Mutations in a nanobody designed against a bacterial acyl-CoA thioesterase

Target, acyl-CoA thioesterase: MRTRNRDTDQFGHVNHAAMATLFEEGRVALVFAPDVTGETQGIDLLVASLSMTFHKELKAPGDIRVGASVVRIGSSSLDIRQAIFGGETCFASAEAVCVLLGQGSRRPVQVSELLRTHLRPANLSRR

Starting nanobody, numbered sequentially along the chain: QVQLVESGGGLVQAGGSLRLSCAASGSTSGFISMGWYRQAPGKQRELVATITRNGITIYADSVKGRFTISRDNAKNTVYLQMNSLKPEDTAVYYCRHLVLRGGASSLYWGQGTQVTVSS

Computed backbone of the complex, before any changes:
């Protein structure tokens, strides 16, 4: 992911709401990856909890990376750890608990075996 | 619930330009982001560009500086201006729309539009 000047507040900083949106994009990119589209058909991603920590101000313009890793896979839930980097500097981090919901049923659905394999930890590049 | 209509694909010579558009219809509330992915023959679908509700733009390294994503909020339409096209840009381009529904993120895909860049 890369940011542009138009992503900033009046002081040239990427604000916290914009960082939260970047974290959401990272979770969606991880879970709804195109190579597992069949395993996520008809599934929404509910965020049951989210904790964010803002370590440093992120200024624009700059190249950033949004990392996401699944650190635990439950029956229908995912614990996801995330970070926003610019170069080697970590600007923000997050921890999320997500639940897979059936779009029509609005009930939790199991994480399939193929999706479990796709989401295995340590597939992120932070550096 | 969300329907995506893509247009603007076609055949173009290397160095040329194309502009893709994707109009979202149906529910316009809960918008998180819209963007473009592409899939070349024998390759996996990959990110090209995304624009968020906050105006953040995200580009793949391979297109940075050549492609520009923009959004018309009033029309719920996203555009991808593709300049300096290369044969390596040949792919089916898919519109992607991310919406918040009932506290959950819902992802929608368009049907795809072919872009072919001849040398």
């Amino acid at each position: 992911m890369r940011t542009r000047n138009r992503d900033t507040d009046q002081f040239g900083h990427v604000n916290h709401a914009a960082m939260a949106t970047l974290f959401e994009e990272g979770r969606v990119a991880l879970v709804f990856a195109p190579d597992v589209t069949g395993e996520t058909q008809g599934i929404d991603l509910l965020v049951a909890s989210l904790s964010m920590t803002f370590h440093k101000e992120l200024k624009a313009p700059g190249d950033i990376r949004v990392g996401a890793s699944v650190v635990r896979i439950g029956s229908s839930s995912l614990d996801i750890r995330q970070a926003i980097f610019g170069g080697e500097t970590c600007f923000a981090s997050a921890e999320a608990v997500c639940v897979l919901l059936g779009q029509g049923s609005r009930r939790p659905v199991q994480v399939s075996e193929l999706l479990r394999t796709h989401l295995r930890p340590a597939n992120l590049s932070r550096r | 619930q969300v329907q995506l209509v893509e247009s603007g694909g076609g055949l173009v010579q290397a160095g040329g330009s194309l502009r893709l558009s994707c109009a979202a219809s149906g529910s316009t509330s809960g918008f998180i982001s819209m963007g473009w992915y592409r899939q070349a023959p024998g390759k996996q679908r990959e990110l090209v560009a995304t624009i968020t509700r906050n105006g953040i733009t995200i580009y793949a390294d391979s297109v940075k500086g050549r492609f520009t994503i923009s959004r018309d909020n009033a029309k719920n339409t996203v555009y991808l201006q593709m300049n300096s096209l290369k044969p390596e840009d040949t792919a089916v381009y898919y519109c992607r729309h991310l919406v918040l529904r009932g506290g959950a993120s819902s992802l929608y895909w368009g049907q795809g539009t072919q872009v072919t860049v001849s040398s």

All structures and mutation effects described here are computational predictions, not measurements.

1. The first mutant changes R to Y at position 96 and R to L at position 101, both in the nanobody's CDR3 loop. R96 forms a salt bridge with target E25, while R101 only grazes target D44 and R106. The pair is predicted to be very harmful and is not kept. Y96 hydrogen-bonds to target E25, but CDR2 loses contacts with target A18, T21 and L22. A neutral tyrosine may be a poor substitute for a charged partner to the glutamate.

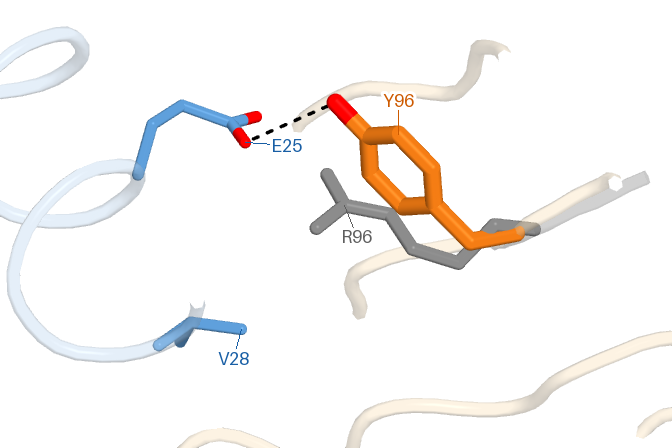
R to Y at nanobody position 96, with the old side chain in gray, the new one in orange and target E25 and V28 in blue. Only one of the repeated predictions is pictured each time, with dashes for its possible hydrogen bonds; the text follows the consensus of the predictions, so the two can differ.

2. The starting design next receives I to R at position 56 in CDR2 and S to G at position 106 in CDR3. I56 rests against target L22, and S106 hydrogen-bonds to target D44. This mutant ranks far lower and is discarded. It cannot be placed reliably on the target, so there are no contacts to explain the result.

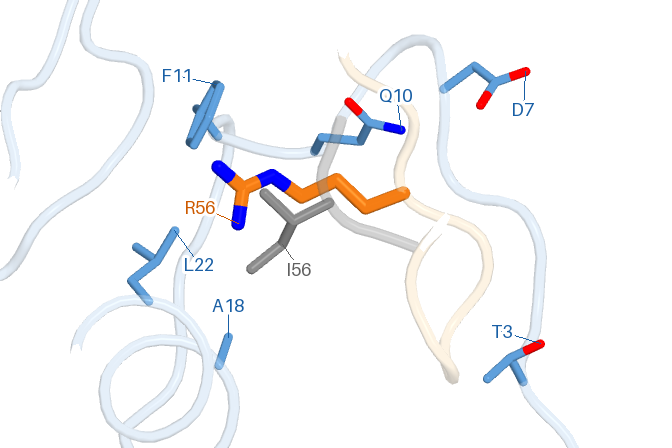
I to R at nanobody position 56, with target residues including F11, A18 and L22.

3. S to H at position 33 in CDR1 accompanies L to Y at position 98 in CDR3. S33 hydrogen-bonds to target E25, and L98 lies against target V28. Predicted binding is greatly reduced, and the starting design stays. The binding geometry is uncertain, though two bulky rings might crowd this helical part of the target.

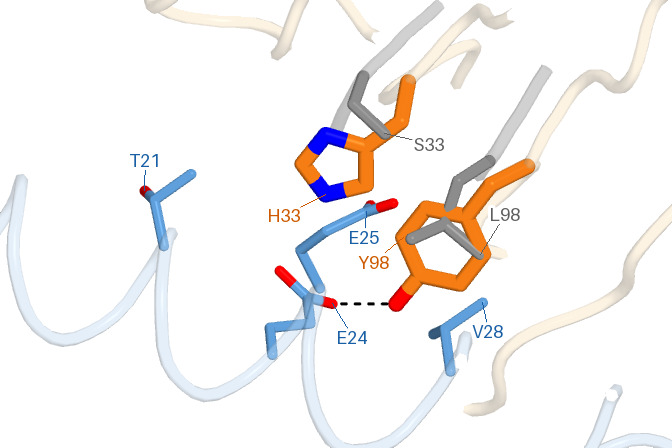
S to H at nanobody position 33 and L to Y at position 98, with target T21, E24, E25 and V28.

4. This mutant alters CDR2, with N to K at position 54 and T to I at position 57. N54 touches target A18 and hydrogen-bonds to target T21, whereas T57 has no consistent partner. The mutations are expected to hurt considerably and are dropped. I57 reaches target R4, but K54 merely brushes the surface. Losing the hydrogen bond and placing a positive charge near target R6 may both contribute.

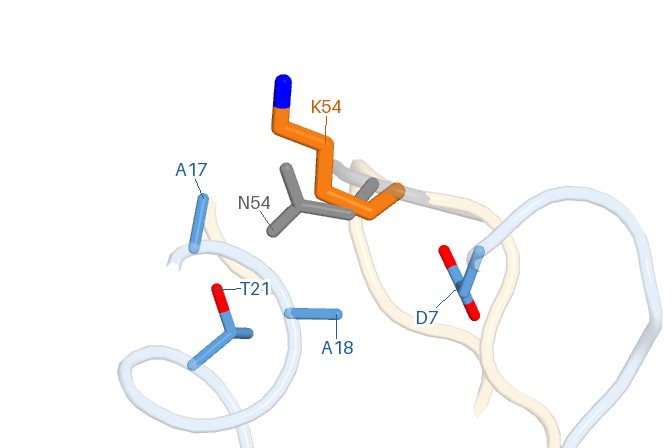
N to K at nanobody position 54, with target D7, A17, A18 and T21.

5. N to E at position 54 is paired with S to L at position 105 in CDR3. N54 contacts target A18 and T21, while S105 hydrogen-bonds to target E24 and, backbone to backbone, to target L45. The pair is predicted to stabilize the complex, and this becomes the best design so far. E54 retains the asparagine's contacts and adds target A17. L105 keeps the backbone bond and nestles against target E24, V28 and L45, and nanobody G103 gains a backbone bond to target V47. Added nonpolar contact between the target's helix and strand plausibly helps, although neither mutation is tested alone.

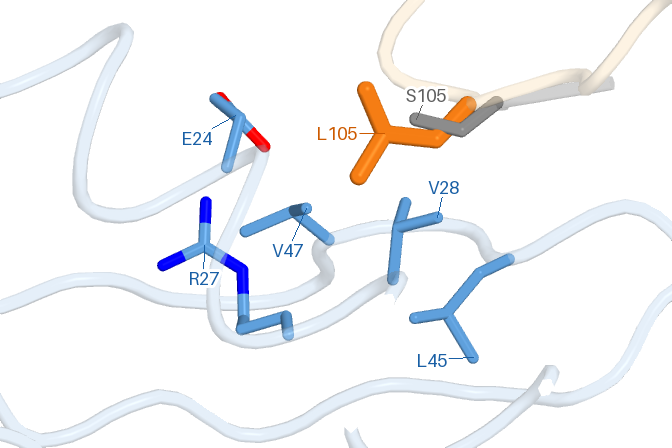
S to L at nanobody position 105, with target E24, R27, V28, L45 and V47.

6. The design carrying E54 and L105 receives G to V at position 103 and L to M at position 105. G103 bonds to the backbone of target V47, and L105 contacts target E24, V28 and L45. The mutant ranks lower and is set aside. M105 preserves the leucine's contacts, while V103 leans on target L46 and loses the backbone bond. Glycine's flexibility may be what allows the loop to pair with the strand here.

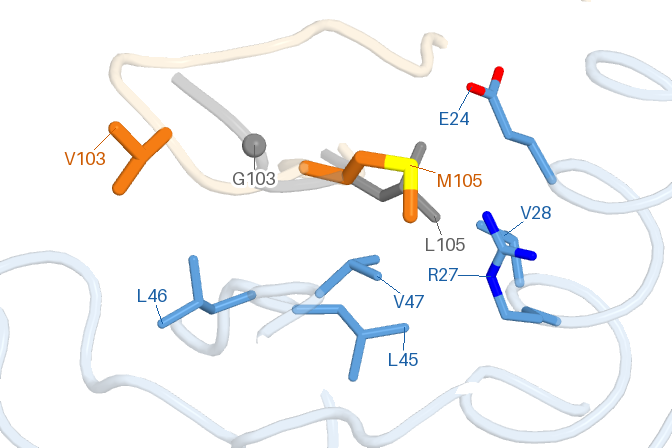
G to V at nanobody position 103 and L to M at position 105, with target residues including E24, V28, L46 and V47.

7. Three mutations come together: I to L at position 32 in CDR1, and T to S at position 52 and I to V at position 56 in CDR2. I32 touches target E24, T52 touches target T21, and I56 touches target A18 and L22. Predicted binding is sharply reduced, so none is retained. The nanobody shifts, L32 and S52 make only marginal contact, V56 trades target L22 for T21, and E54 loses its hold on the helix. Even conservative changes apparently disturb the fit of these loops.

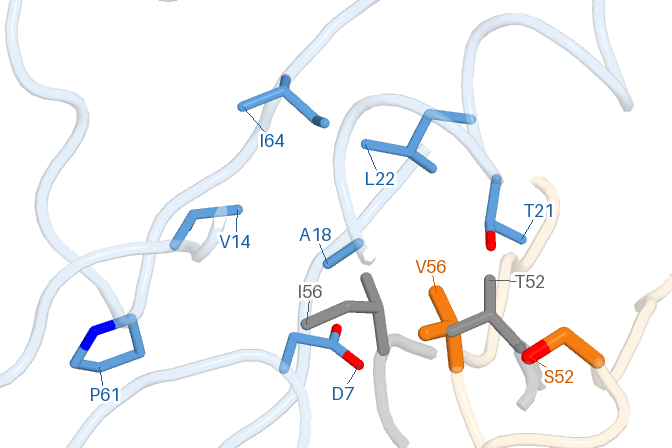
T to S at nanobody position 52 and I to V at position 56, with target residues including A18, T21 and L22.

8. This mutant combines T to Y at position 52, R to H at position 53 and R to Y at position 96. T52 sits against target T21, which R53 skims, and R96 pairs with target E25. The set is predicted to destabilize the complex severely and is rejected. No dependable binding geometry emerges. As in mutant 1, removing the arginine's charge at position 96 is a possible cause.

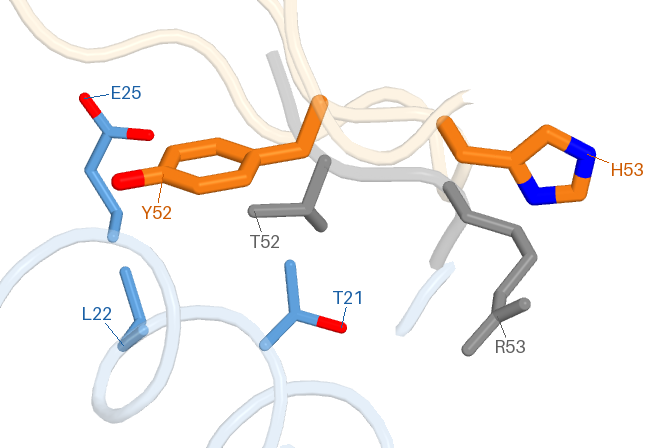
T to Y at nanobody position 52 and R to H at position 53, with target T21, L22 and E25.

9. I to N at position 32 is combined with L to N at position 105. Both original residues contact target E24, and L105 also meets target V28 and L45. The result ranks far lower than the best design so far. Both asparagines hydrogen-bond to target E24, but N105 keeps only its backbone bond with target L45, and nanobody L107 leaves target V28. The new polar bonds seem not to repay the loss of hydrophobic side chains.

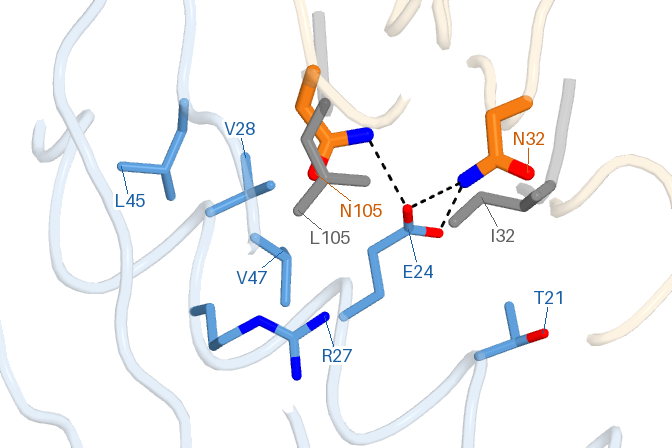
I to N at nanobody position 32 and L to N at position 105, with target residues including E24, V28 and L45.

10. CDR3 receives L to T at position 98 and G to Y at position 103. L98 spans target E24, E25 and V28, and G103 bonds to the backbone of target V47. These mutations are predicted to be strongly harmful and are not adopted. Both new residues make only glancing contact, and the backbone bond disappears. Threonine is probably too short to replace leucine, while the lost bond echoes mutant 6.

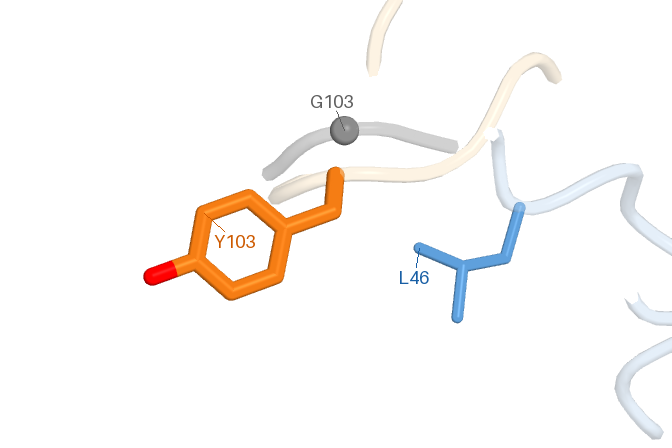
G to Y at nanobody position 103, with target L46.

11. The next mutations are S to K at position 33, R to S at position 53 and, in CDR3, L to K at position 100. S33 hydrogen-bonds to target E25, while R53 and L100 lightly touch target T21 and E24, respectively. Together they are expected to hurt badly, leaving mutant 5 the best design so far. K100 forms a salt bridge with target E24, but the nanobody moves, and K33 and S53 find no lasting partners. One added charge pair apparently cannot offset the disrupted fit.

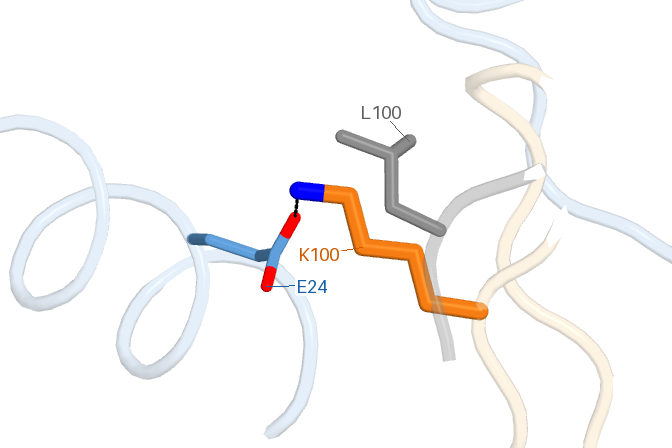
L to K at nanobody position 100, with target E24.

12. CDR2 receives T to I at position 52, R to K at position 53 and T to E at position 57. T52 contacts target T21, R53 grazes it, and T57 has no regular partner. Predicted binding is improved, and all three mutations join the best design so far. I52 covers target T21 and L22, K53 hydrogen-bonds to target T21, and E57 forms a salt bridge with target R6. Nanobody framework residues Y37 and R45 also regain contact with target P34. Broader packing and the new charge pair may both contribute, but their effects cannot be separated.

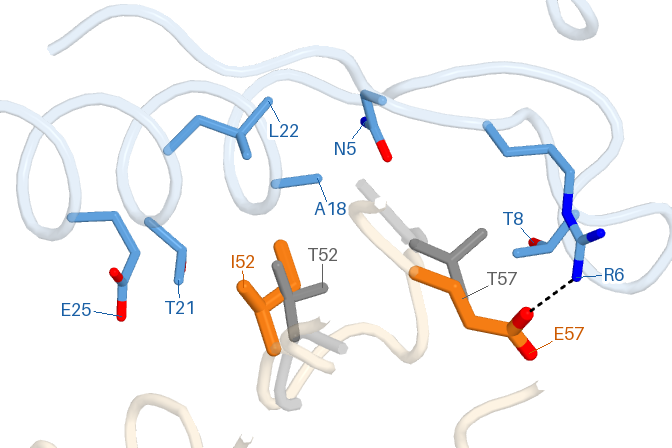
T to I at nanobody position 52 and T to E at position 57, with target residues including R6, T21 and L22.

13. Mutant 12 is modified by E to N at position 54 and I to L at position 58, both in CDR2. E54 lies against target A17, A18 and T21, hydrogen-bonding to the last, and I58 now touches target T3. The pair is predicted to be harmful and is dropped. L58 adds target L22, but N54 retains only target A18, and K53 loses its hydrogen bond. The lost bonds to target T21 are a likely cause.

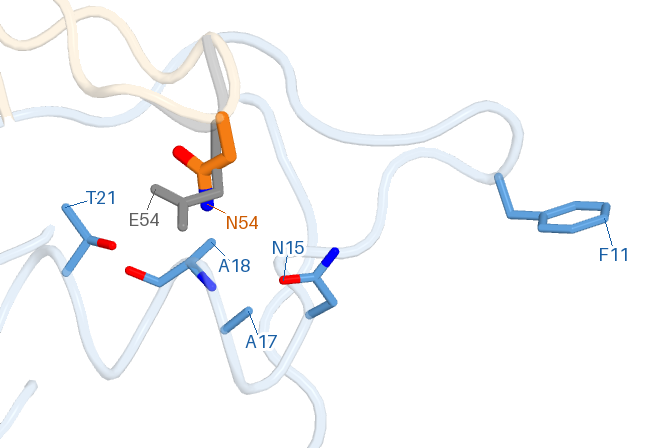
E to N at nanobody position 54, with target residues including A17, A18 and T21.

14. I to L at position 58 recurs, this time with I to V at position 32. I58 touches target T3, while I32 now only skims target T21 and E24. Predicted binding is essentially unchanged, and mutant 12 is retained. V32 stays peripheral, and L58 reaches target M1, T3 and L22 without evident benefit. Leucine thus seems tolerated, which points to position 54 as the source of the decline in mutant 13.

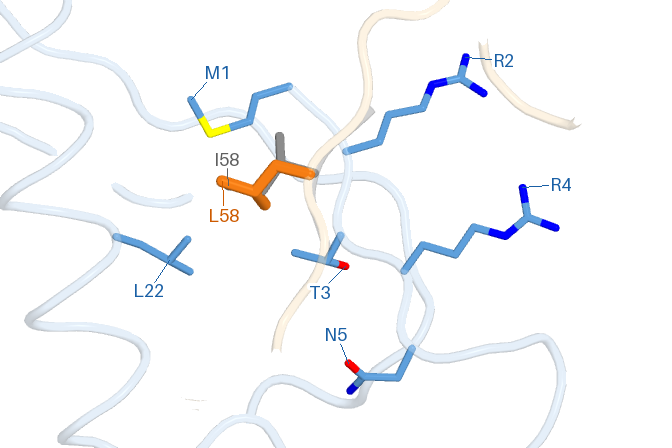
I to L at nanobody position 58, with target residues including M1, T3 and L22.

15. T to H at position 50 in the framework accompanies R to D at position 101 and L to Y at position 107 in CDR3. T50 and R101 brush target E25 and R106, respectively, and L107 rests on target V28 and F32. The mutant ranks much lower. H50 remains marginal, D101 has no stable contact, and Y107 keeps only target F32. Tyrosine may fit this hydrophobic patch poorly, though the other mutations could also matter.

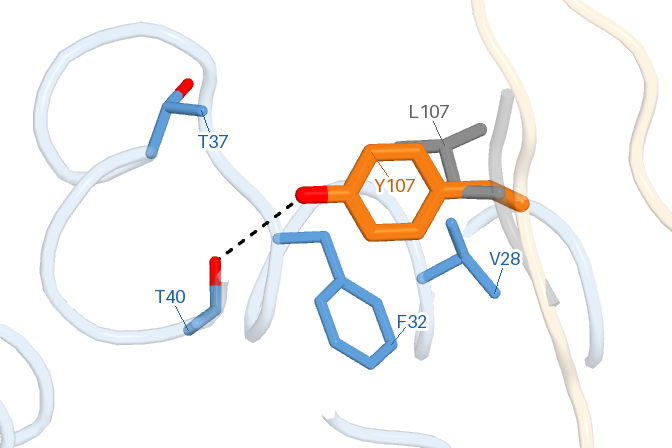
L to Y at nanobody position 107, with target V28, F32, T37 and T40.

The best design overall is mutant 12, which ranks far higher than the starting nanobody and carries the new residues I52, K53, E54, E57 and L105.

Final sequence: QVQLVESGGGLVQAGGSLRLSCAASGSTSGFISMGWYRQAPGKQRELVATIIKEGIEIYADSVKGRFTISRDNAKNTVYLQMNSLKPEDTAVYYCRHLVLRGGALSLYWGQGTQVTVSS

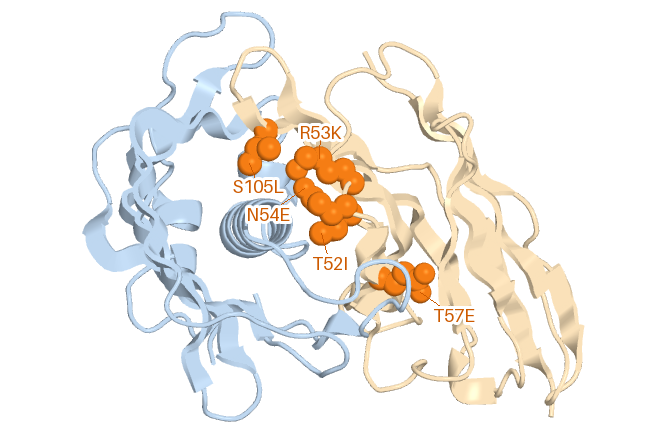
The final complex, with the target in pale blue, the nanobody in pale orange and the mutated side chains as orange spheres.

For this target, the predictions favor a binder that covers the helical surface from target A17 to V28 and pairs with the strand at target L45 to V47. In CDR2, they favor hydrophobic I52 over target T21 and L22, hydrogen bonds from K53 and E54 to target T21, and acidic E57 opposite target R6. Target E25 is best served by the binder's small, polar S33 and positively charged R96. In CDR3, the preferred pattern is leucine at positions 98, 105 and 107 around target V28, glycine at position 103, and S106 bonding to target D44.

The predictions disfavor large side chains at binder positions 33 and 103, neutralizing R96, and replacing those leucines with more polar residues. New polar bonds to target E24 do not rescue designs that lose packing, whereas V32 and L58 together appear harmless in the final binder. Because every mutant carries several mutations, these preferences for individual positions remain inferences.